Binder design against a SUKH superfamily protein

The target is a SUKH superfamily protein from Achromobacter, or possibly one domain of it.

Target sequence: MTSQAQRFLDHLSAHGWTVLRTTPTATPAIAPFEAYGYGAFLATFTELHNADQTRWFLSAADHDGTANSACPWHTLRDISLEAALDDAGRQAVLDFWQQHTPIYMSVAGDYEFLAMERDSGRIVHGIEPEFEDIRVVSPNLGALFEDMIAGRATAAFLA

Starting minibinder: MDERIERLIRFIYRFMEVYGLPPEARDRVARAAEASGDADRLREELRRFLGEFARAHLARPRR

A model of the two together, with the target as the first chain:
């Protein structure tokens, strides 16, 4: 994962993204994000966003709430909870985010996310608050990176 | 009203409340919601409004 992650960061940097790297030797354990290589990916950077900052990969600081972010992912989840029409709708939002870890957000068009399913490492795409339309876009993080580098369908998220 | 559309409208209004979007933006969303006779088209318009407002307020440098 670490060398594959560095190849992915090289690709993004070559395509105009802001990439602030870190060395993993001093990085504390990033639980619960260790599964399926996500912790190793988070250990490689502190900022990873496009030129106008409308698309970004969530950092370790975003996940632990220490980032000074204008758009924390928890705030948008909380807005989805308040938008739900009943208790069943609220529970569906809670269940989704208990089972998935957000890895990427975009406000360049729709409010979109990519998330990793905690129990499988599968990568899903969604547009909050429309959780009915969630779909798998990659079997894992490494395959996602290779598809994006190769310019396949998921490379659209890097535009 | 389609429940997904009602949820999306509620999401957008709460989003605007949290980030302090101008009243004109709320009026545009309200008019788009009232004018559309096509649930899919209305959803698409509301998503575009959300993206426009998010770009205006969320695309600034992180602090």
């Amino acid at each position: 994962m670490t060398s594959q992650a560095q190849r992915f960061l090289d690709h993004l940097s070559a395509h105009g993204w802001t990439v602030l790297r870190t060395t993993p030797t001093a990085t504390p354990a990033i639980a619960p994000f260790e599964a399926y290589g996500y912790g190793a990916f988070l250990a490689t950077f502190t900022e990873l966003h496009n030129a106008d900052q409308t698309r970004w990969f969530l950092s370790a600081a975003d996940h632990d709430g220490t980032a000074n972010s204008a758009c924390p992912w928890h705030t948008l989840r909380d807005i989805s909870l308040e938008a739900a029409l009943d208790d069943a709708g609220r529970q569906a939002v809670l269940d989704f985010w208990q089972q998935h870890t957000p890895i990427y957000m975009s406000v360049a068009g729709d409010y979109e996310f990519l998330a990793m399913e905690r129990d499988s490492g599968r990568i899903v795409h969604g547009i909050e608050p429309e959780f009915e339309d969630i779909r798998v876009v990659s079997p894992n993080l490494g395959a996602l990176f290779e598809d994006m580098i190769a310019g396949r369908a998921t490379a659209a998220f890097l535009a | 009203m389609d429940e997904r559309i009602e949820r999306l409208i509620r999401f957008i209004y709460r989003f605007m409340e949290v980030y302090g979007l101008p009243p004109e933006a709320r009026d545009r969303v309200a008019r788009a919601a009232e004018a559309s006779g096509d649930a899919d088209r209305l959803r698409e318009e509301l998503r575009r409004f959300l993206g426009e407002f998010a770009r205006a307020h969320l695309a600034r440098p992180r602090r």

No binding measurements enter this account; every structure and every effect is a prediction.

1. The starting design, the initial baseline, received E3D, R4Q, Y19L and R47Q. Glu3 had touched target Leu85, Arg4 had paired with target Glu130, Glu132 and Asp133, Tyr19 had hydrogen-bonded to target Ala70, and Arg47 had paired with target Asp110. Through these mutations, predicted affinity fell. Gln47 found hydrogen bonds to target Glu128 and Glu130, but Gln4 and Leu19 only grazed the surface. Losing positive charge beside acidic loops probably contributed.

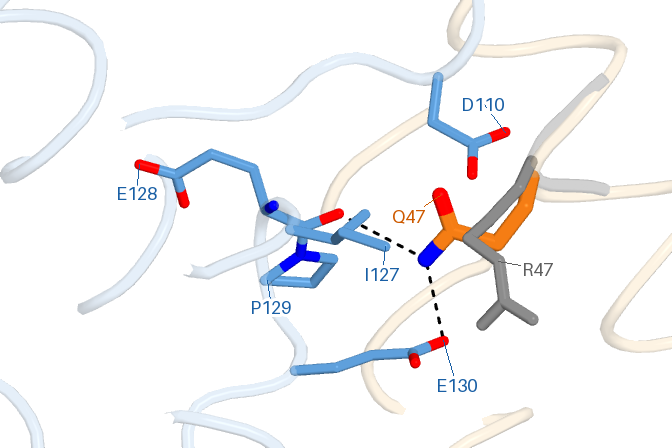
R47Q near target Asp110, Glu128 and Glu130, with the old side chain gray, the new one orange and target residues blue. These views use one predicted model apiece and draw its polar contacts as dashes; some don't hold up in repeat predictions, and the text doesn't count them.

2. Next came R4A, R10W, L50Y and R55W. Arg4 had formed its salt bridges, Leu50 had brushed target Tyr111, and Arg10 and Arg55 had hydrogen-bonded to the target backbone at Glu82 to Ala84 and at Ala108, respectively. With these mutations, computed affinity dropped. Tyr50 lay against Tyr111, but the arginines' polar contacts vanished, and the added aromatic surface apparently could not replace them.

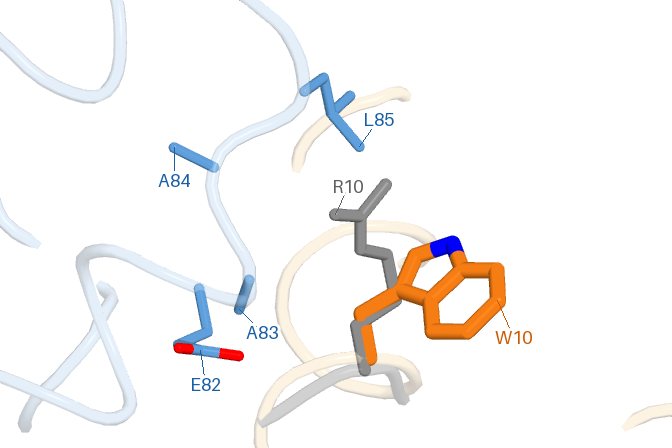
R10W beside target Glu82, Ala83, Ala84 and Leu85.

3. R7W and Y19M replaced Arg7, which had engaged target Ala83, Leu85, Pro129 and Glu132, and Tyr19, the partner of target Ala70. Per the model, binding moved downward from the baseline. Trp7 reached target Val93 and Phe131, and Met19 touched target Cys71. The polar bonds at both positions were gone, as were some of Arg4's salt bridges, which may explain the decline.

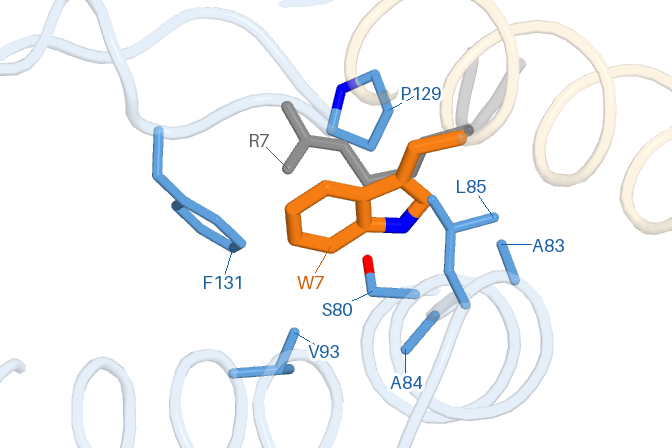
R7W among target Ala83, Val93, Pro129 and Phe131.

4. L50F enlarged a residue that had only skimmed target Tyr111. Modelled engagement of the target persisted essentially unchanged. Phe50 settled against Tyr111 while binder Arg47 lost its packing on target Asp110, so the effects may have cancelled. The baseline stayed.

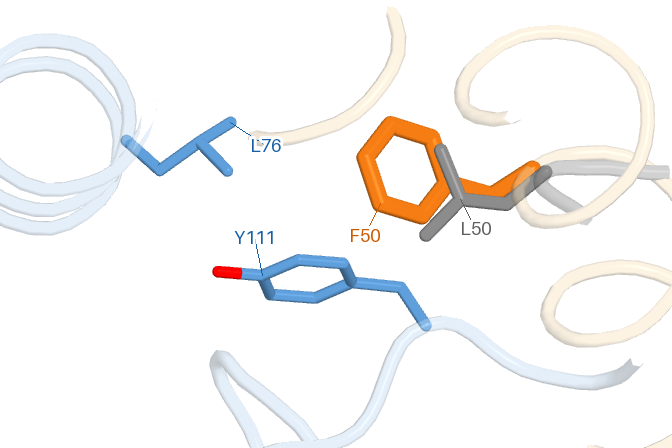
L50F near target Leu76 and Tyr111.

5. This mutant combined E6I, R14F, Y19L and R55N. Glu6 had touched target Leu85, Arg14 had paired with target Glu82, and Tyr19 and Arg55 had bonded to the backbone of target Ala70 and Ala108. The binder, so modified, lost predicted affinity. Ile6 kept Leu85 and Asn55 bonded to target Val107, but Phe14 could form no salt bridge and Leu19 lost steady contact. Either loss could have mattered.

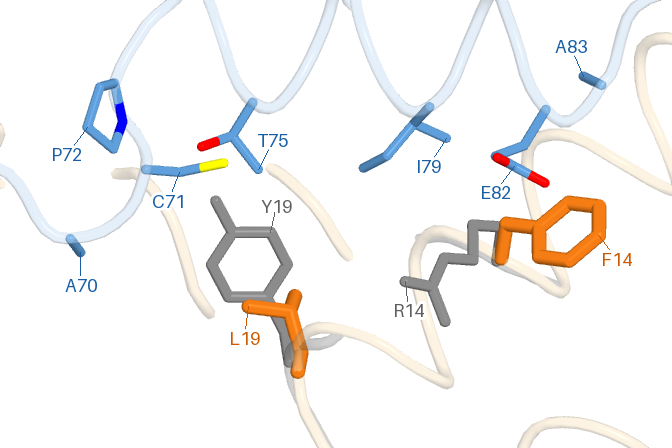
R14F and Y19L with target Ala70, Ile79, Glu82 and Ala83.

6. R43H altered an arginine that had formed a salt bridge with target Glu130. With this mutation, predicted affinity rose. His43 both hydrogen-bonded to Glu130 and packed against it, while binder Arg55 gained contacts with target Val107. A compact polar ring perhaps fitted here better than a long, flexible chain. This mutant became the baseline.

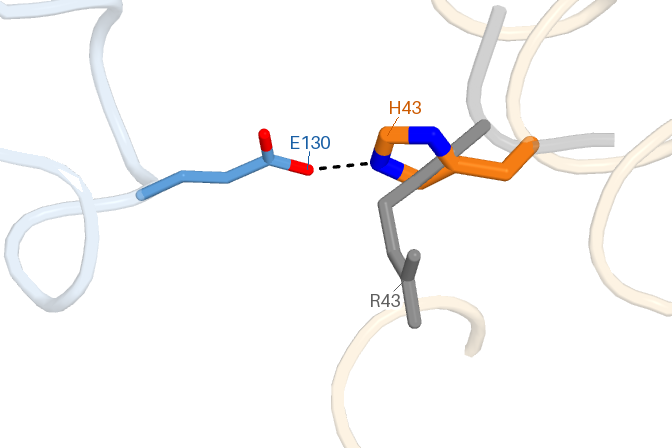
R43H beside target Glu130.

7. R62Q changed a residue that had scarcely reached target Gln53. Per the model, binding moved neither up nor down, and the baseline stood. Gln62 had no lasting target contact, suggesting that this position contributed little.

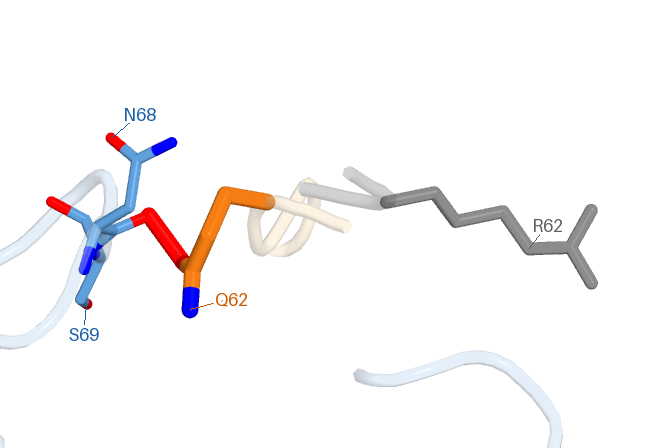
R62Q near target Asn68 and Ser69, with the old binder laid onto the new pose.

8. R60Y replaced an arginine that had rested on target His49 and Trp56 and paired with target Asp62. Computed engagement remained about level, leaving the baseline in place. Tyr60 kept the packing and added target Ser69, possibly offsetting the lost salt bridge.

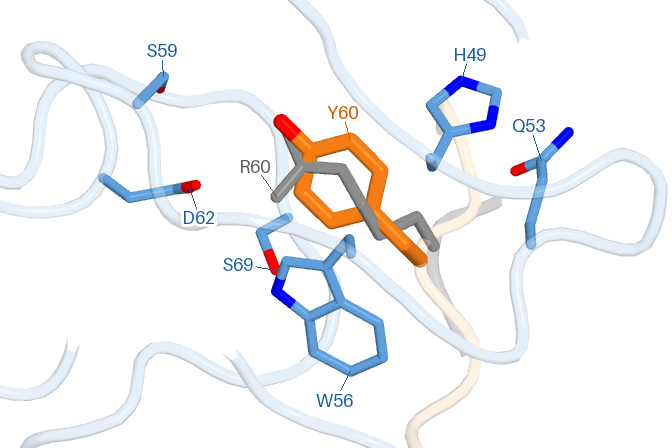
R60Y with target His49, Trp56, Asp62 and Ser69.

9. E3R and H57R came together. Glu3 had touched target Leu85, whereas His57 had no steady partner. Through this pair, predicted affinity increased. Arg3 kept Leu85 and formed a salt bridge with target Asp86; Arg57 remained unengaged. Added positive charge plausibly suited the acidic target, though neither mutation was tested alone. Both entered the baseline.

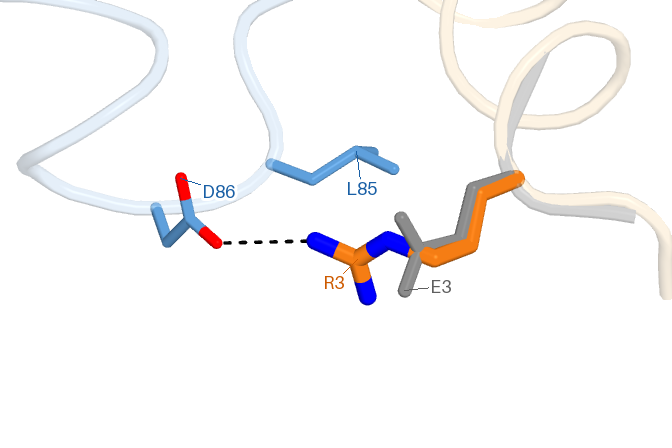
E3R beside target Leu85 and Asp86.

10. The next mutant carried R10F, F15L, R55V and L58E. Arg10 and Arg55 had bonded to the target backbone, Phe15 had covered target Leu76 and Ile79, and Leu58 had touched target Pro72, Leu76 and Val107. With these mutations, predicted affinity fell sharply. Those backbone bonds disappeared, Leu15 lost Leu76, and Glu58 disengaged, probably because a carboxylate suits a nonpolar patch poorly.

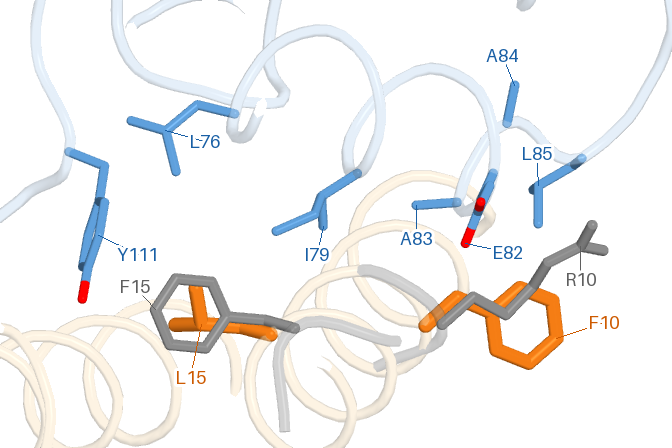
R10F and F15L with target Leu76, Ile79, Ala83 and Leu85.

11. A54L enlarged a small side chain that had rested on target Val107. Per the model, binding moved downward. Leu54 added target Tyr111, but binder Arg55 left target Thr54 and binder Leu58 exchanged target Pro72 for Cys71. In this setting, the extra bulk may have unsettled its neighbors on helix 3.

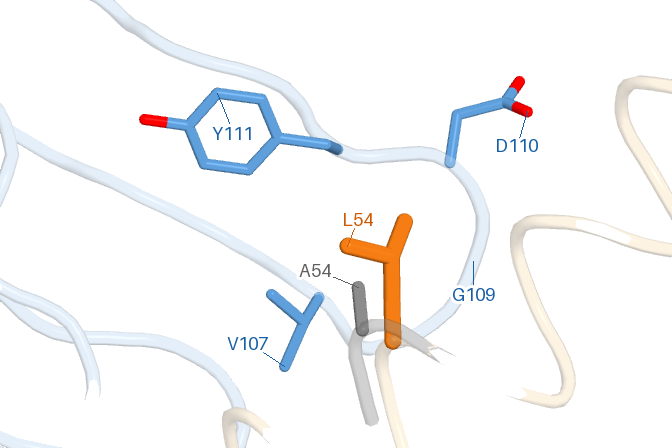
A54L near target Val107 and Tyr111.

12. R3N and E6K changed two residues lying against target Leu85, with Arg3 also paired to target Asp86. Modelled engagement was about the same, so neither was retained. Both new side chains kept Leu85. Either the lost salt bridge mattered little, or the charge reversal at position 6 compensated.

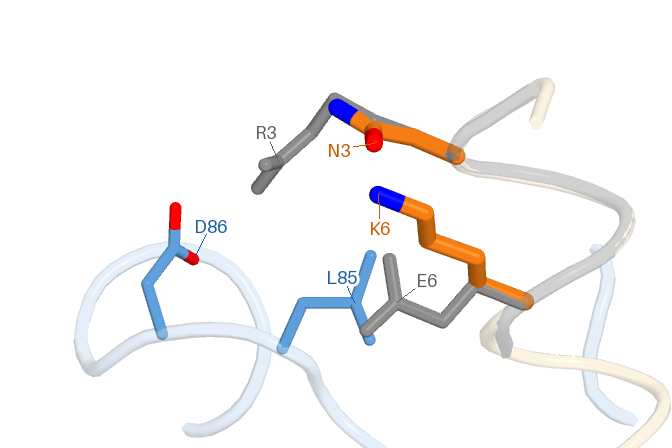
R3N and E6K beside target Leu85 and Asp86.

13. F11M and F15V removed two rings. Both had touched target Leu76 and Ile79, and Phe11 had also reached target Ser80, Ala83, Glu128 and Pro129. Through these mutations, predicted affinity dropped steeply. Met11 kept several partners and added target Tyr111, but neither replacement reached Leu76. The nonpolar center of the interface was probably underfilled.

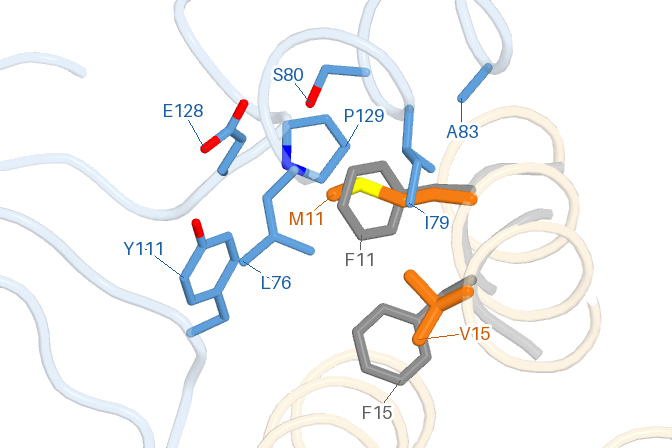
F11M and F15V with target Leu76, Ile79, Tyr111 and Pro129.

14. F11V, R14K, R47L and R62E followed. Phe11 had filled that center, Arg14 had paired with target Glu82, Arg47 had paired with target Asp110 and Glu130, and Arg62 had been free. With this set, computed affinity fell greatly. Lys14 preserved its salt bridge, but Val11 retained only target Ala83 and Pro129, and Leu47 and Glu62 made glancing contacts. Lost packing and lost charge were both plausible causes.

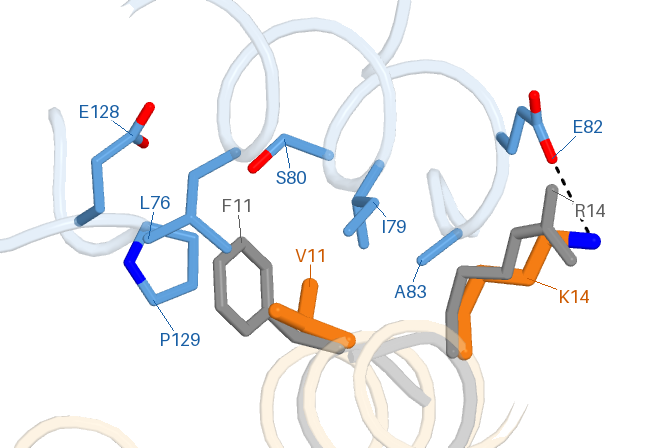
F11V and R14K with target Ile79, Glu82, Ala83 and Pro129.

15. F11S and A59L altered the central Phe11 and an alanine that had grazed target Gln53, Thr54 and Val107. Per the model, binding moved far downward. Leu59 packed against Gln53 and Thr54, but Ser11 touched only target Pro129, and binder Phe15 and Val18 lost contacts too. The missing ring had likely supported its neighbors.

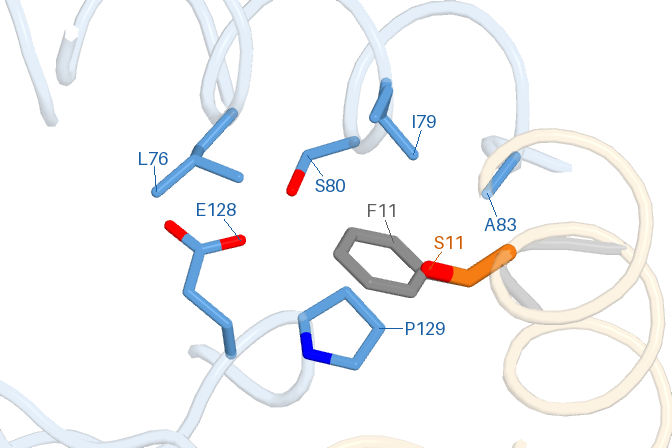
F11S amid target Leu76, Ile79, Ala83 and Pro129.

16. L58V shortened a side chain that had touched target Pro72, Leu76 and Val107. Predicted engagement waned. Val58 kept Val107 but traded the others for target Trp56 and Cys71, suggesting that leucine's reach fitted this patch better.

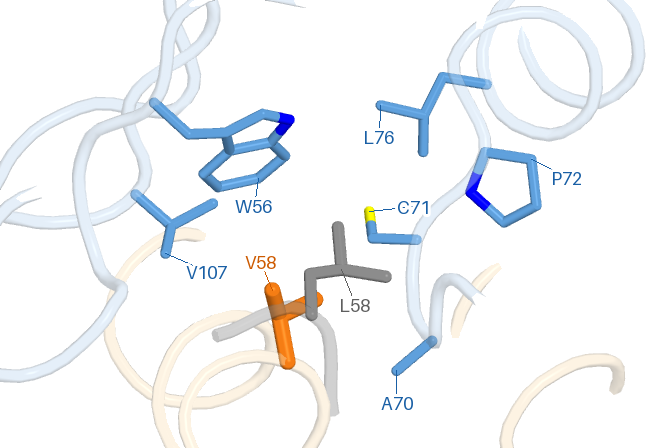
L58V with target Trp56, Cys71, Pro72, Leu76 and Val107.

17. R7K and A54Q replaced Arg7, which had bonded to target Pro129 and Glu132, and Ala54, which had touched target Val107. The binder, thus altered, lost much of its predicted affinity. Lys7 reproduced most of arginine's contacts. Gln54 shifted to target Tyr111, and binder Arg55 lost Val107 as well. A polar group in this nonpolar spot was the likelier cause, though it was not isolated.

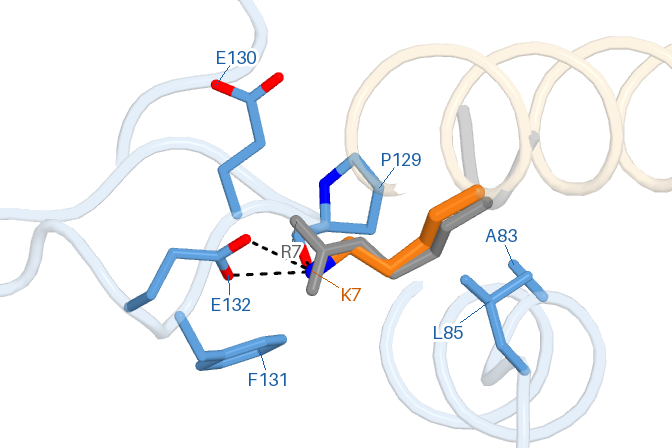
R7K with target Ala83, Leu85, Pro129 and Glu132.

18. E6M and F15S changed Glu6, beside target Leu85, and Phe15, over target Leu76 and Ile79. With these mutations, modelled affinity fell markedly. Met6 kept Leu85, whereas Ser15 hardly reached the target and binder Arg55 lost target Val107. Shrinking position 15 again seemed costly.

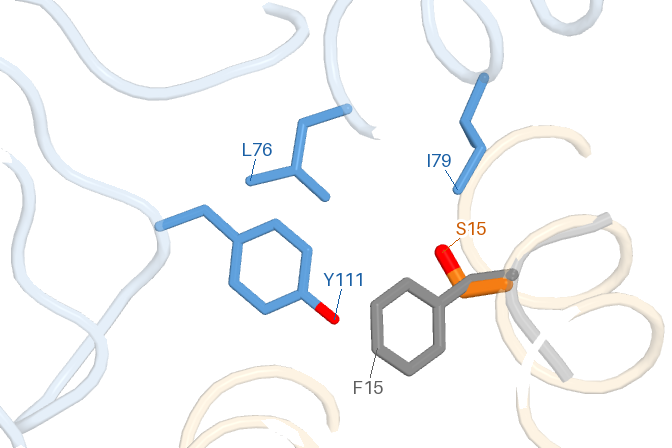
F15S near target Leu76, Ile79 and Tyr111.

19. This mutant combined F11Y, Y19F, A54L and P61V. Phe11 had occupied the center, Tyr19 had rested on target Thr75, Ala54 had touched target Val107, and Pro61 had brushed target Gln53. Per the model, binding moved upward, and all four were kept. Tyr11 retained most of the ring's packing and hydrogen-bonded to the backbone of target Leu76. Phe19 added target Pro72, Val61 met target Ala70, and Leu54 spanned target Cys71, Leu76, Val107 and Tyr111. Binder Arg57 now bonded to the Ala70 backbone. Since A54L alone had lowered predicted binding, its companions may have helped it fit or outweighed its cost.

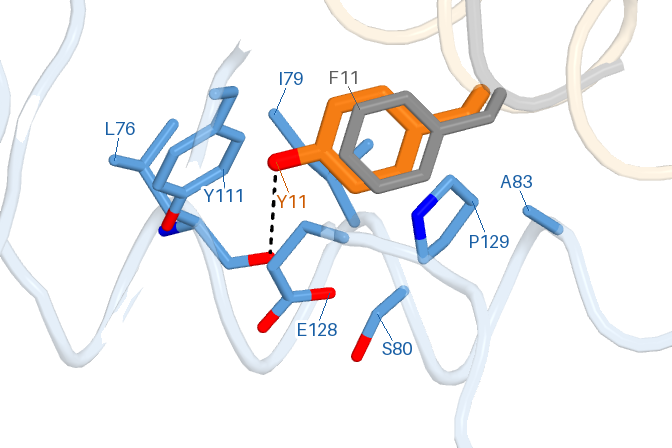
F11Y with target Leu76, Ile79, Ser80, Ala83 and Pro129.

That mutant was the best design, carrying E3R, F11Y, Y19F, R43H, A54L, H57R and P61V. Its interface was modelled with confidence, and its predicted binding far exceeded that of the start.

Final sequence: MDRRIERLIRYIYRFMEVFGLPPEARDRVARAAEASGDADRLHEELRRFLGEFLRARLARVRR

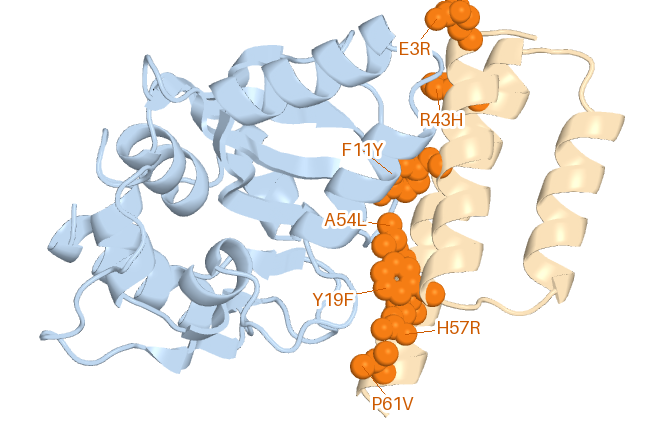
The final complex, with the target pale blue, the binder pale orange and side chains that differ from the start as orange spheres.

The predictions favored a nonpolar center with a positive or hydrogen-bonding rim. On binder helix 1, they favored aromatic rings at positions 11 and 15 over target Leu76 and Ile79, and at 19 beside target Thr75. On helix 3, they favored leucine at 58 and a nonpolar residue at 54, with leucine there appearing useful only alongside other mutations. Around the rim, they favored histidine at 43 facing target Glu130, basic residues at 4, 7, 14 and 47 near the target's acidic side chains, and arginines at 10 and 55 for backbone hydrogen bonds. Most of these rim preferences were inferred from combined mutants.

Binder positions 50, 60 and 62 tolerated the substitutions tried singly. The changes to avoid, judging by the mutants with the largest predicted losses, were smaller side chains at 11 or 15 and polar or charged ones at 54 or 58.